# Changing a minibinder against YbeY

The target is endoribonuclease YbeY from Helicobacter.

Target sequence: MLEFENLSKQDIESEGFEKIYHEMFSLYKPQALCMPILELLIVDSKSIQELNRIHRNQNTPTDVLSFPLEVDFTQENRQVIGSVVINIQCAKEVALKQGHSIECELQLLFIHGLLHIFGFDHERDSGEQRVQEEYWITKFNLPESLIIRSQR

Starting binder, the first lead: MSMEEALELLRALMREGLESLDELAERLKEEFPDLSEEEIPKIVFEFYREYARDVREERREERERRRRRRQ

A model of the two together, with the target as the first chain:
């Protein structure tokens, strides 16, 4: 289940993110007895920069952060799998530059953050995360991610 | 030095107008010197999640008040 927390002044609908989480979870954890809670927070650049500094000791704004938790998928009780935090200002800027909606950009960032929740790590992998991003972008009919292009 | 005591400090500071997560983290270190450097980020994020849920609930209640007034 998705818990959606919008701390921005932008009106944002949660339905698209709910669908993305449901489909991605179903693919990666088909044997799970219960779908855990995933928290999605939409925040400003100051807040995500502070979170990044506090947790990772990095002093730059970032577009998305993931906070994974350990989950026992053999349990039937509802658990929290983690949190994804997205920078609304970054999403607005990229959406404007690329000519697609803010919602599309937020969904691209959410897919990226969710892959981290599921254990993918593009900084240490052999391209596995990029393959998964391309699959989901195609499946959801989204424009190609700037994240994928910047990692070439 | 329980999680609840730390959260209550952060709630009080927010009510007094302290809005920076960095400043909240600094005040935690000052008030609870026994907290580890690993615990401080977790407490601050837990508080931030609570704050975010409060904002969602406040917006939901405001929408309900507007709907009732239109009747």
């Amino acid at each position: 289940m998705l818990e959606f927390e919008n701390l921005s002044k932008q009106d944002i609908e949660s339905e698209g993110f709910e669908k993305i989480y449901h489909e991605m979870f179903s693919l990666y954890k088909p044997q799970a007895l219960c779908m855990p809670i995933l928290e999605l927070l939409i925040v400003d650049s100051k807040s995500i920069q502070e979170l990044n500094r506090i947790h990772r000791n990095q002093n730059t704004p970032t577009d998305v952060l993931s906070f994974p938790l350990e989950v026992d998928f053999t349990q039937e009780n509802r658990q929290v799998i983690g949190s994804v935090v997205i920078n609304i200002q970054c999403a607005k800027e990229v959406a404007l530059k690329q000519g697609h909606s803010i919602e599309c950009e937020l969904q691209l960032l959410f897919i990226h953050g969710l892959l981290h929740i599921f254990g993918f790590d593009h900084e240490r992998d052999s391209g596995e995360q990029r393959v998964q991003e391309e699959y989901w972008i195609t499946k959801f009919n989204l424009p190609e991610s700037l994240i994928i292009r910047s990692q070439r | 030095m329980s999680m609840e005591e730390a959260l209550e400090l952060l709630r009080a500071l927010m009510r007094e107008g302290l809005e920076s997560l960095d400043e909240l983290a600094e005040r935690l270190k000052e008030e609870f010197p026994d907290l580890s450097e690993e615990e401080i980020p977790k407490i601050v994020f837990e508080f931030y999640r609570e704050y975010a849920r409060d904002v969602r609930e406040e917006r939901r209640e405001e929408r309900e008040r507007r709907r009732r007034r239109r009747q």

All structures and binding effects here are predicted by computer, and none is measured.

## D22Q, P41N and K42L

Binder D22 touches target E50 and forms a salt bridge with target R53. Binder P41 rests against target I54 and H55, and K42 grazes that histidine. Are D22Q, P41N and K42L worth making?

Probably not; binding is predicted to fall sharply. The candidate has no reliable pose, so contacts cannot explain the loss.

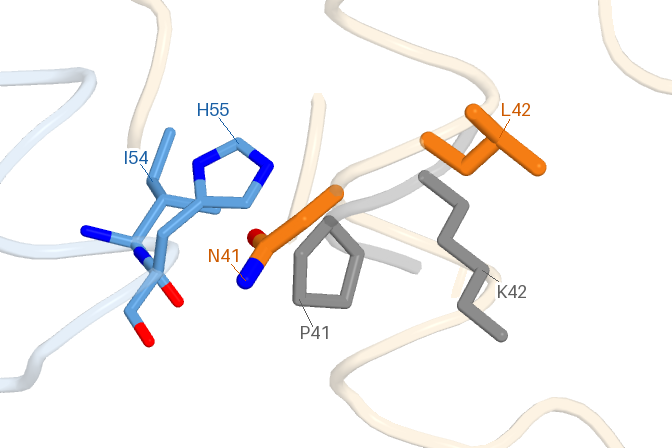
P41N and K42L overlaid on the lead's pose near target I54 and H55, with old side chains gray, new ones orange and target residues blue. Throughout, dashed lines are the polar contacts of just the one model drawn; some don't hold up in repeat predictions, and the text doesn't count them.

## P41A, R53L and V55F

Along binder helix 3, P41 meets target I54 and H55, R53 pairs with target E39, and V55 touches target L7. Do P41A, R53L and V55F damage the interface?

Yes, predicted binding suffers badly, and no convincing complex emerges. A lost salt bridge or crowding at target L7 could be responsible.

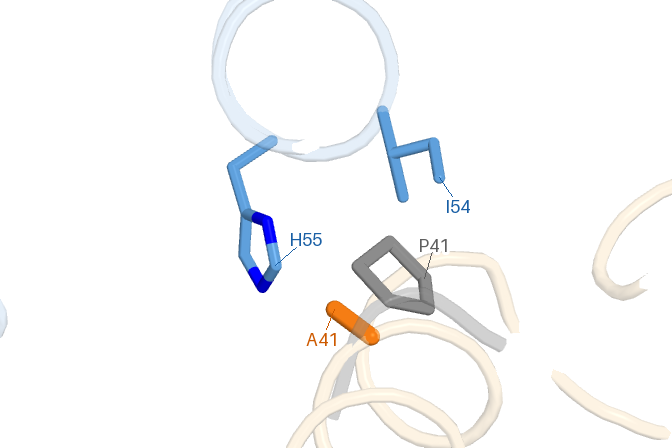
P41A overlaid on the lead's pose beside target I54 and H55.

## D22W, P41W and F45A

Binder D22 and P41 contact the target's E50–H55 stretch, while F45 nestles among target L51, H55, F67, S83 and V85. Do D22W, P41W and F45A reduce affinity?

Yes, predicted affinity drops steeply. The binder's placement is uncertain, but alanine would leave a largely hydrophobic patch unfilled, and the tryptophans may not fit.

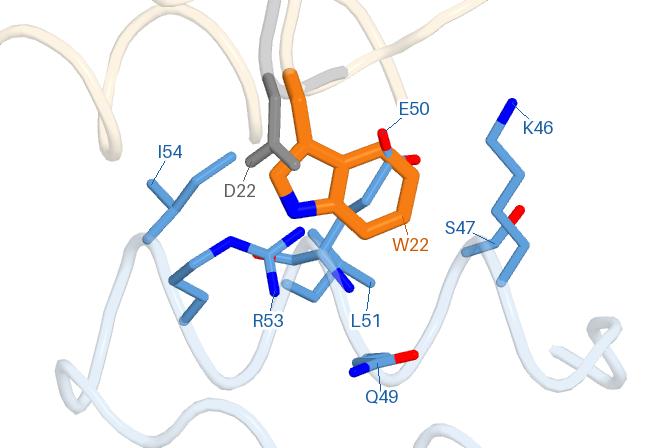
D22W overlaid on the lead's pose near target E50, R53 and I54.

## D22Y, A52V and R59N

Binder D22 pairs with target R53, A52 touches target E5 and L7, and R59 hydrogen-bonds to the backbone of target N6 and S8. Following D22Y, A52V and R59N, how does the candidate compare with the current lead?

It is predicted to bind worse. V52 keeps the same partners, but Y22 trades the salt bridge for packing, N59 makes no lasting contact, and binder Y48 loses touch with target L7. The missing polar links may explain the decline.

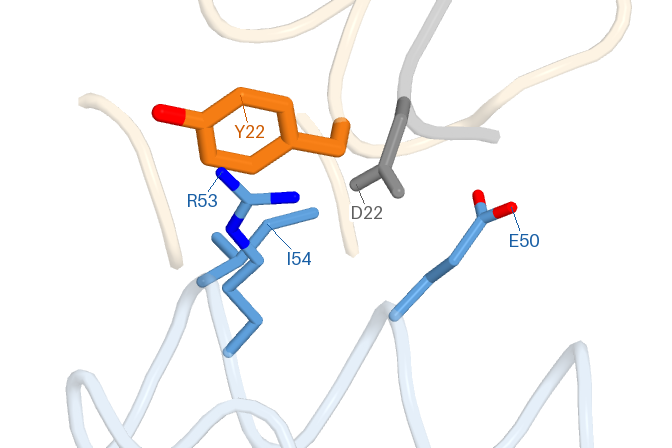
D22Y beside target E50, R53 and I54.

## L21N, V55M and R59G

Binder L21, in helix 2, lies against target E50 and L51, while V55 and R59 hold the target's N6–S8 stretch. Is it worth trying L21N, V55M and R59G?

Probably not; a large loss of binding is predicted, with no dependable pose. Asparagine may suit target L51 poorly, and glycine both removes arginine's hydrogen bonds and tends to loosen helices.

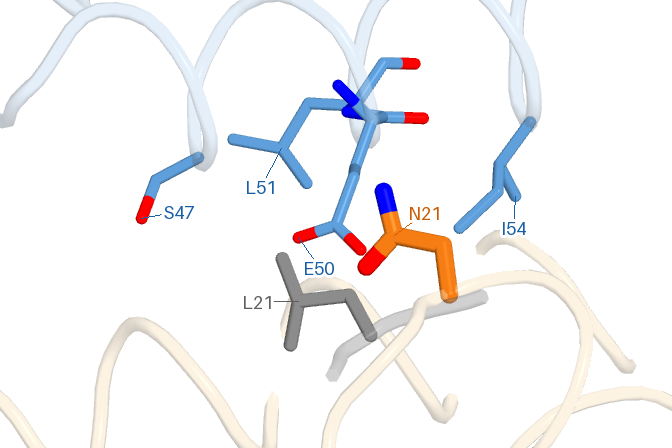
L21N overlaid on the lead's pose near target E50 and L51.

## F45L, R49K and R56F

Binder F45 covers the patch around target F67, while R49 and R56 form salt bridges with target E39 and E5, respectively. Would F45L, R49K and R56F harm the interface?

No, binding is expected to hold, though the current lead stays. In a shifted pose, L45 meets target L65, K49 meets target F67, and F56 lies across target strand residues E3–E5 and E39–L41. This new packing may offset lost salt bridges, including that of binder D22.

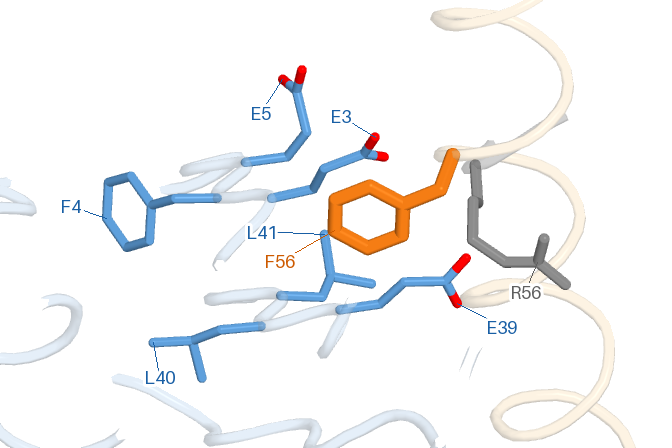
R56F near target E3–E5 and E39–L41, with the old binder overlaid on the new pose.

## D22A, A52L and R56K

Binder D22 pairs with target R53, A52 sits against target E5 and L7, and R56 pairs with that same E5. Do D22A, A52L and R56K lower affinity?

Yes, computed affinity falls a long way, and no trustworthy pose remains. Leucine may be too large for position 52, although its effect is not isolated.

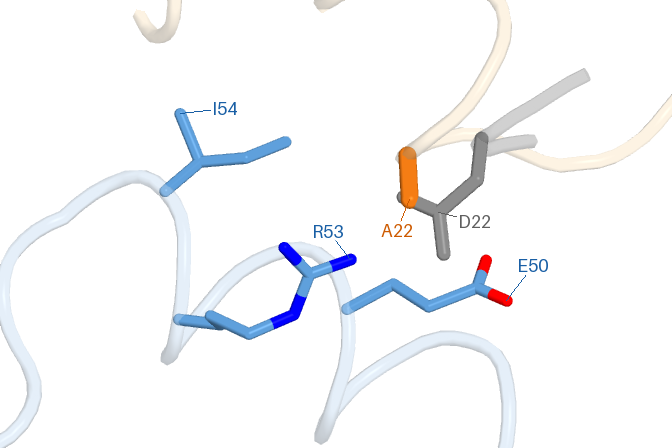
D22A beside target E50, R53 and I54.

## S20H, V55Y and R59L

Binder loop residue S20 hydrogen-bonds to target E50, V55 touches target L7, and R59 bonds to the target backbone on either side of it. After S20H, V55Y and R59L, how does binding compare with the current lead's?

It is predicted to be far weaker. The new contacts are uncertain, but leucine cannot replace arginine's hydrogen bonds, and the two rings may crowd their neighbors.

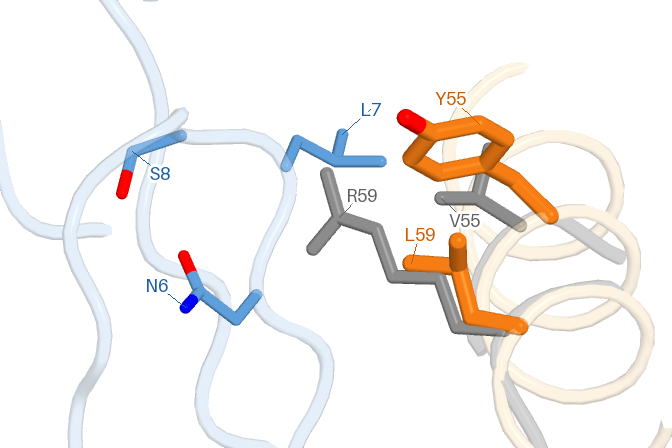
R59L and V55Y overlaid on the lead's pose near target N6, L7 and S8.

## F45W, Y48F and R65E

Binder F45 occupies the patch around target F67. Binder Y48 touches target L7, L41, V43 and L51 and hydrogen-bonds to target S47, while R65 has no lasting partner. Are F45W, Y48F and R65E worthwhile?

Probably, yes. A gain in binding is predicted, and this candidate becomes the current lead. W45 reaches target L41 in place of H55, F48 keeps tyrosine's neighbors without the hydrogen bond, and E65 stays out of contact. Fuller coverage of the hydrophobic surface is a plausible reason, though the changes share the credit.

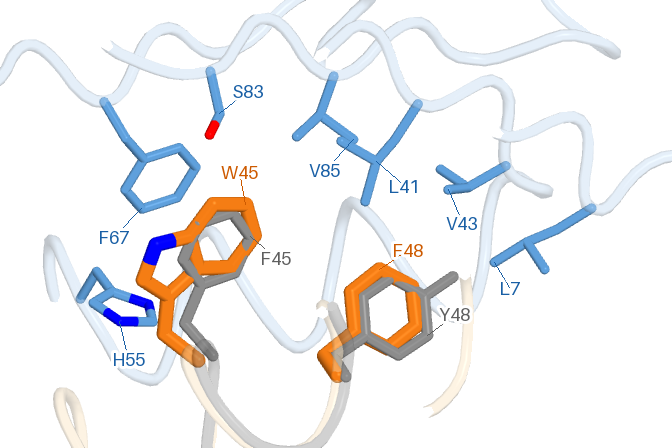
F45W and Y48F among target L7, L41, V43, F67 and V85.

## M1Q, D22L and W45F

Binder M1 has no stable contact, D22 lies by target E50 and R53, and W45 spans the patch from target L41 to F67. Do M1Q, D22L and W45F damage the interface?

No, predicted binding holds, and the current lead is kept. Q1 remains free and F45 loses target L41, but L22 lies against target E50, R53 and I54, and binder A25 also reaches that isoleucine. Gains and losses may cancel.

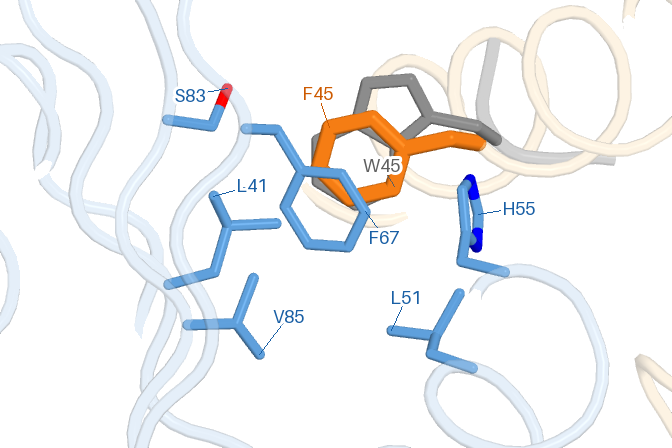
W45F among target L41, L51, F67 and V85.

## E31R, P41G and W45F

Binder E31 has no lasting partner, P41 rests on target I54 and H55, and W45 covers the hydrophobic patch. Do E31R, P41G and W45F reduce affinity?

Yes, modelled affinity decreases. R31 stays unengaged and F45 again loses target L41. G41 keeps a backbone hydrogen bond to target H55 but none of proline's packing, which may account for part of the loss.

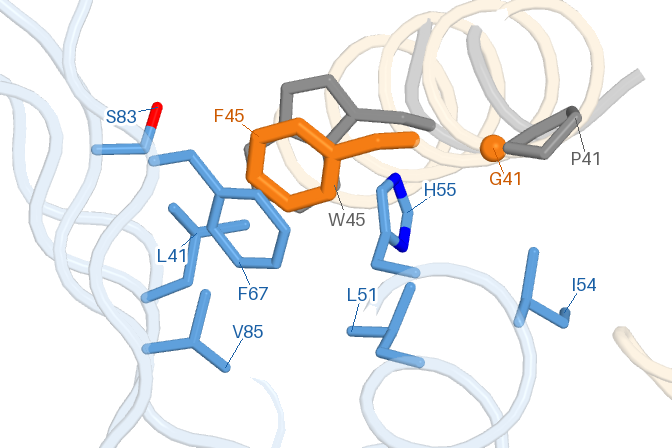
W45F and P41G near target L41, I54, H55 and F67.

## S20H, D22Y and P41I

Binder S20 and D22 hydrogen-bond to target E50, and P41 adjoins target I54 and H55. With S20H, D22Y and P41I, how does the candidate fare against the current lead?

It is predicted to bind far worse and finds no reliable pose. Three larger side chains may be too much along one target helix.

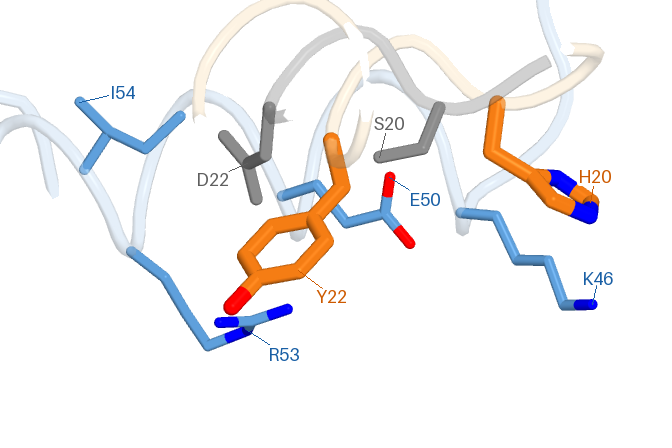
D22Y and S20H near target K46, E50, R53 and I54.

## V44F, F48P and R59K

Binder V44 brushes target I54, F48 sits among target L7, L41, V43, S47 and L51, and R59 bonds to target N6 and S8. Would V44F, F48P and R59K pay off?

Probably not; binding is expected to drop sharply, with no clear placement. Proline removes the aromatic ring and probably distorts the middle of helix 3.

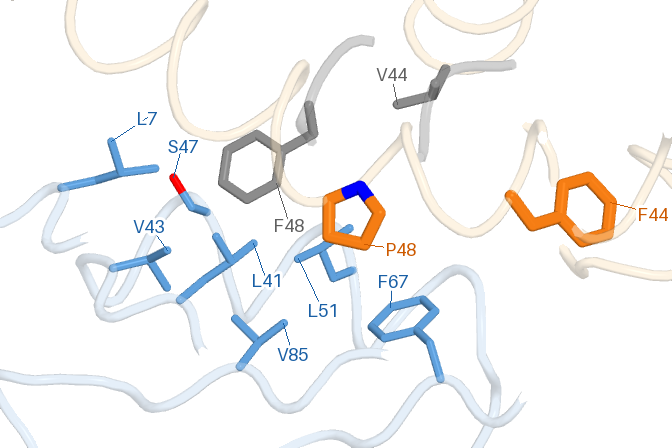
F48P and V44F near target L7, L41, V43 and L51.

## D22L, L24K and P41A

Binder D22 pairs with target R53 but sits close to the like charge of target E50. Binder L24 has no stable contact, and P41 touches target I54 and H55. Do D22L, L24K and P41A hurt the interface?

No, they are predicted to help binding, and this candidate becomes the current lead. L22 lies against target E50 and R53, A41 keeps its packing and backbone bond with target H55, and K24 stays unengaged. Relief of charge repulsion may contribute, but no change is isolated. P41A also appears in an earlier, much poorer candidate, so its companions seem to matter.

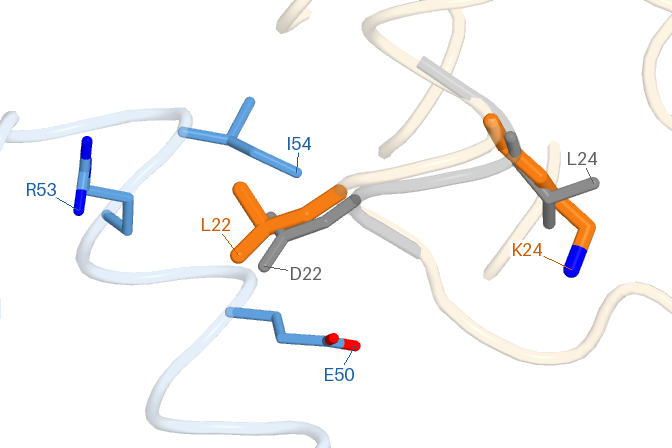
D22L and L24K with target E50, R53 and I54.

## R49M, Y51Q and A52L

Binder R49 pairs with target E39, Y51 touches target L7, and A52 meets target E5 and L7. Do R49M, Y51Q and A52L weaken affinity?

Yes, predicted affinity plunges, leaving no credible pose. Both candidates carrying A52L fare badly, which suggests crowding, though the lost charge and ring could also matter.

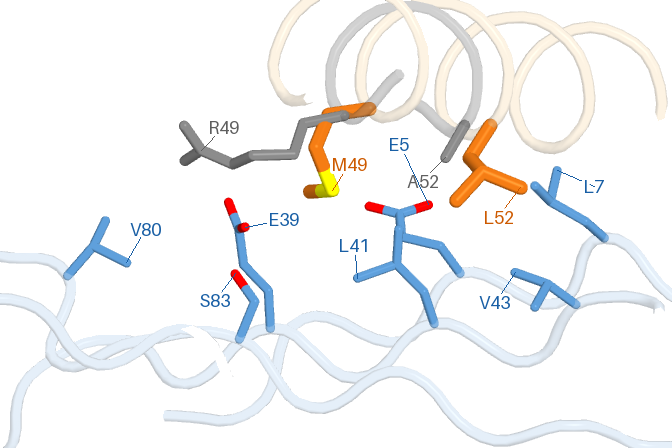
A52L and R49M overlaid on the lead's pose near target E5, L7 and E39.

## W45F, E50Q and R67G

Binder W45 now touches target L51, H55, F67, S83 and V85, while the binder's E50 and R67 lack steady partners. Following W45F, E50Q and R67G, how does the candidate compare with the current lead?

It is predicted to bind comparably, so the lead stands. F45 keeps the same neighbors, and Q50 and G67 remain unengaged. Either aromatic ring appears adequate here.

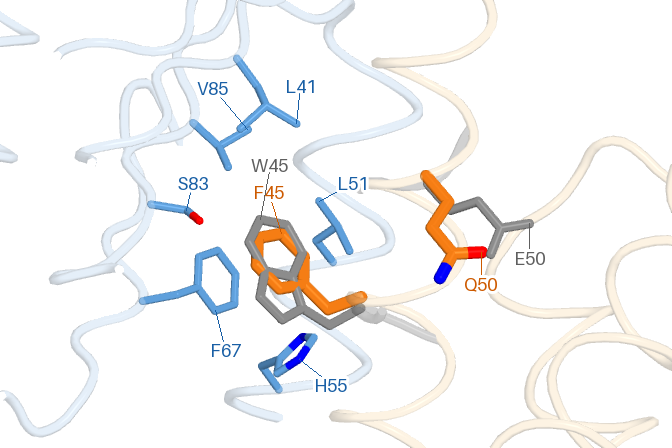
Binder changes W45F and E50Q with target L51, H55, F67 and V85.

## L21F, A41N and Y51I

Binder L21 contacts target E50 and L51, A41 meets target H55, and Y51 leans on target L7. Are L21F, A41N and Y51I worth adopting?

Probably not; much weaker binding is predicted. With no dependable pose, crowding at positions 21 and 41 is only a guess.

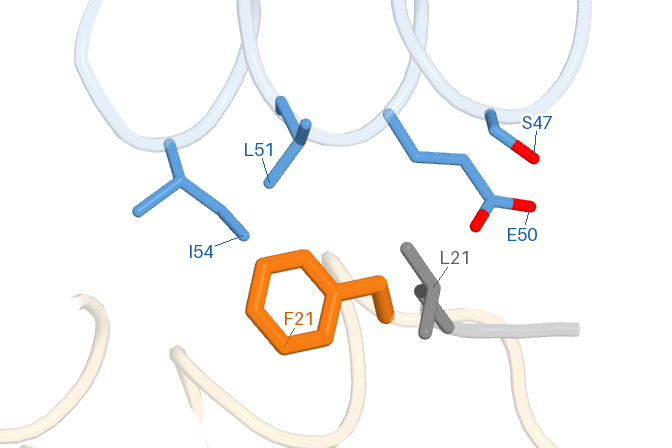
L21F beside target S47, E50, L51 and I54.

## L22D, A41D and F48L

Binder L22 touches target E50 and R53, A41 meets target H55, and F48 covers the surface around target V43. Do L22D, A41D and F48L damage the interface?

Yes, predicted binding suffers greatly, and the pose is unresolved. Earlier leads tolerate D22, so suspicion falls more on the charge at 41 or the lost ring at 48.

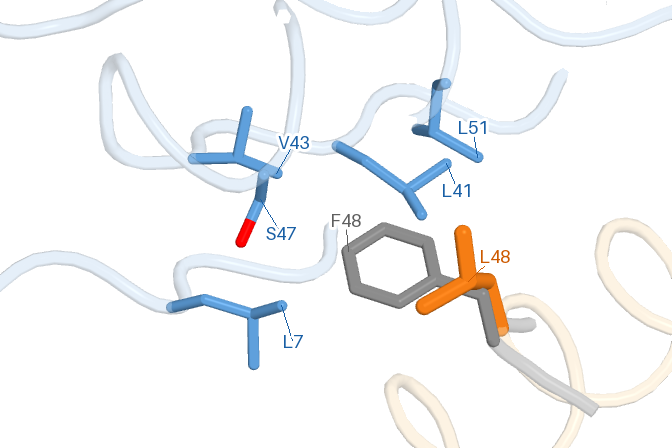
F48L overlaid on the lead's pose near target L7, L41, V43 and L51.

## The resulting design and what YbeY favors

The best design carries D22L, L24K, P41A, F45W, Y48F and R65E, and is predicted to bind far better than the start, with a confidently modelled interface.

Final sequence: MSMEEALELLRALMREGLESLLEKAERLKEEFPDLSEEEIAKIVWEFFREYARDVREERREEREERRRRRQ

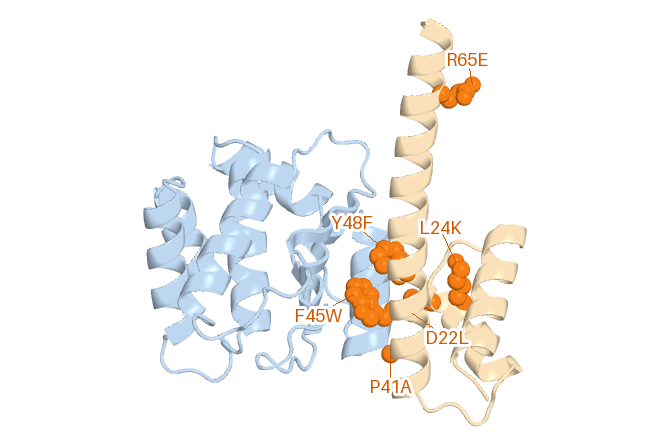
The final complex, with the target pale blue, the binder pale orange and side chains that differ from the start as orange spheres.

Because changes come in groups, preferences at single positions are inferences. The predictions favor an aromatic center: tryptophan or phenylalanine at binder position 45 against target L51, F67 and V85, and phenylalanine at 48 against target L7, L41 and V43. Along the target's E50–H55 stretch, they favor a hydrogen-bonding serine at binder position 20, leucines at 21 and 22, and compact alanine or proline at 41.

Farther along helix 3, they favor keeping binder Y51, a small A52 and V55 around target L7. Binder arginines supply the polar links: 49 and 53 to target E39, 56 to target E5, and 59 to the backbone of target N6 and S8. Phenylalanine at 56 is tolerated in one shifted pose.

The predictions discourage glycine or larger or polar replacements at 41, extra bulk at 20 or 52, alanine at 45, loss of the ring at 48, and replacement of binder L21 or R59.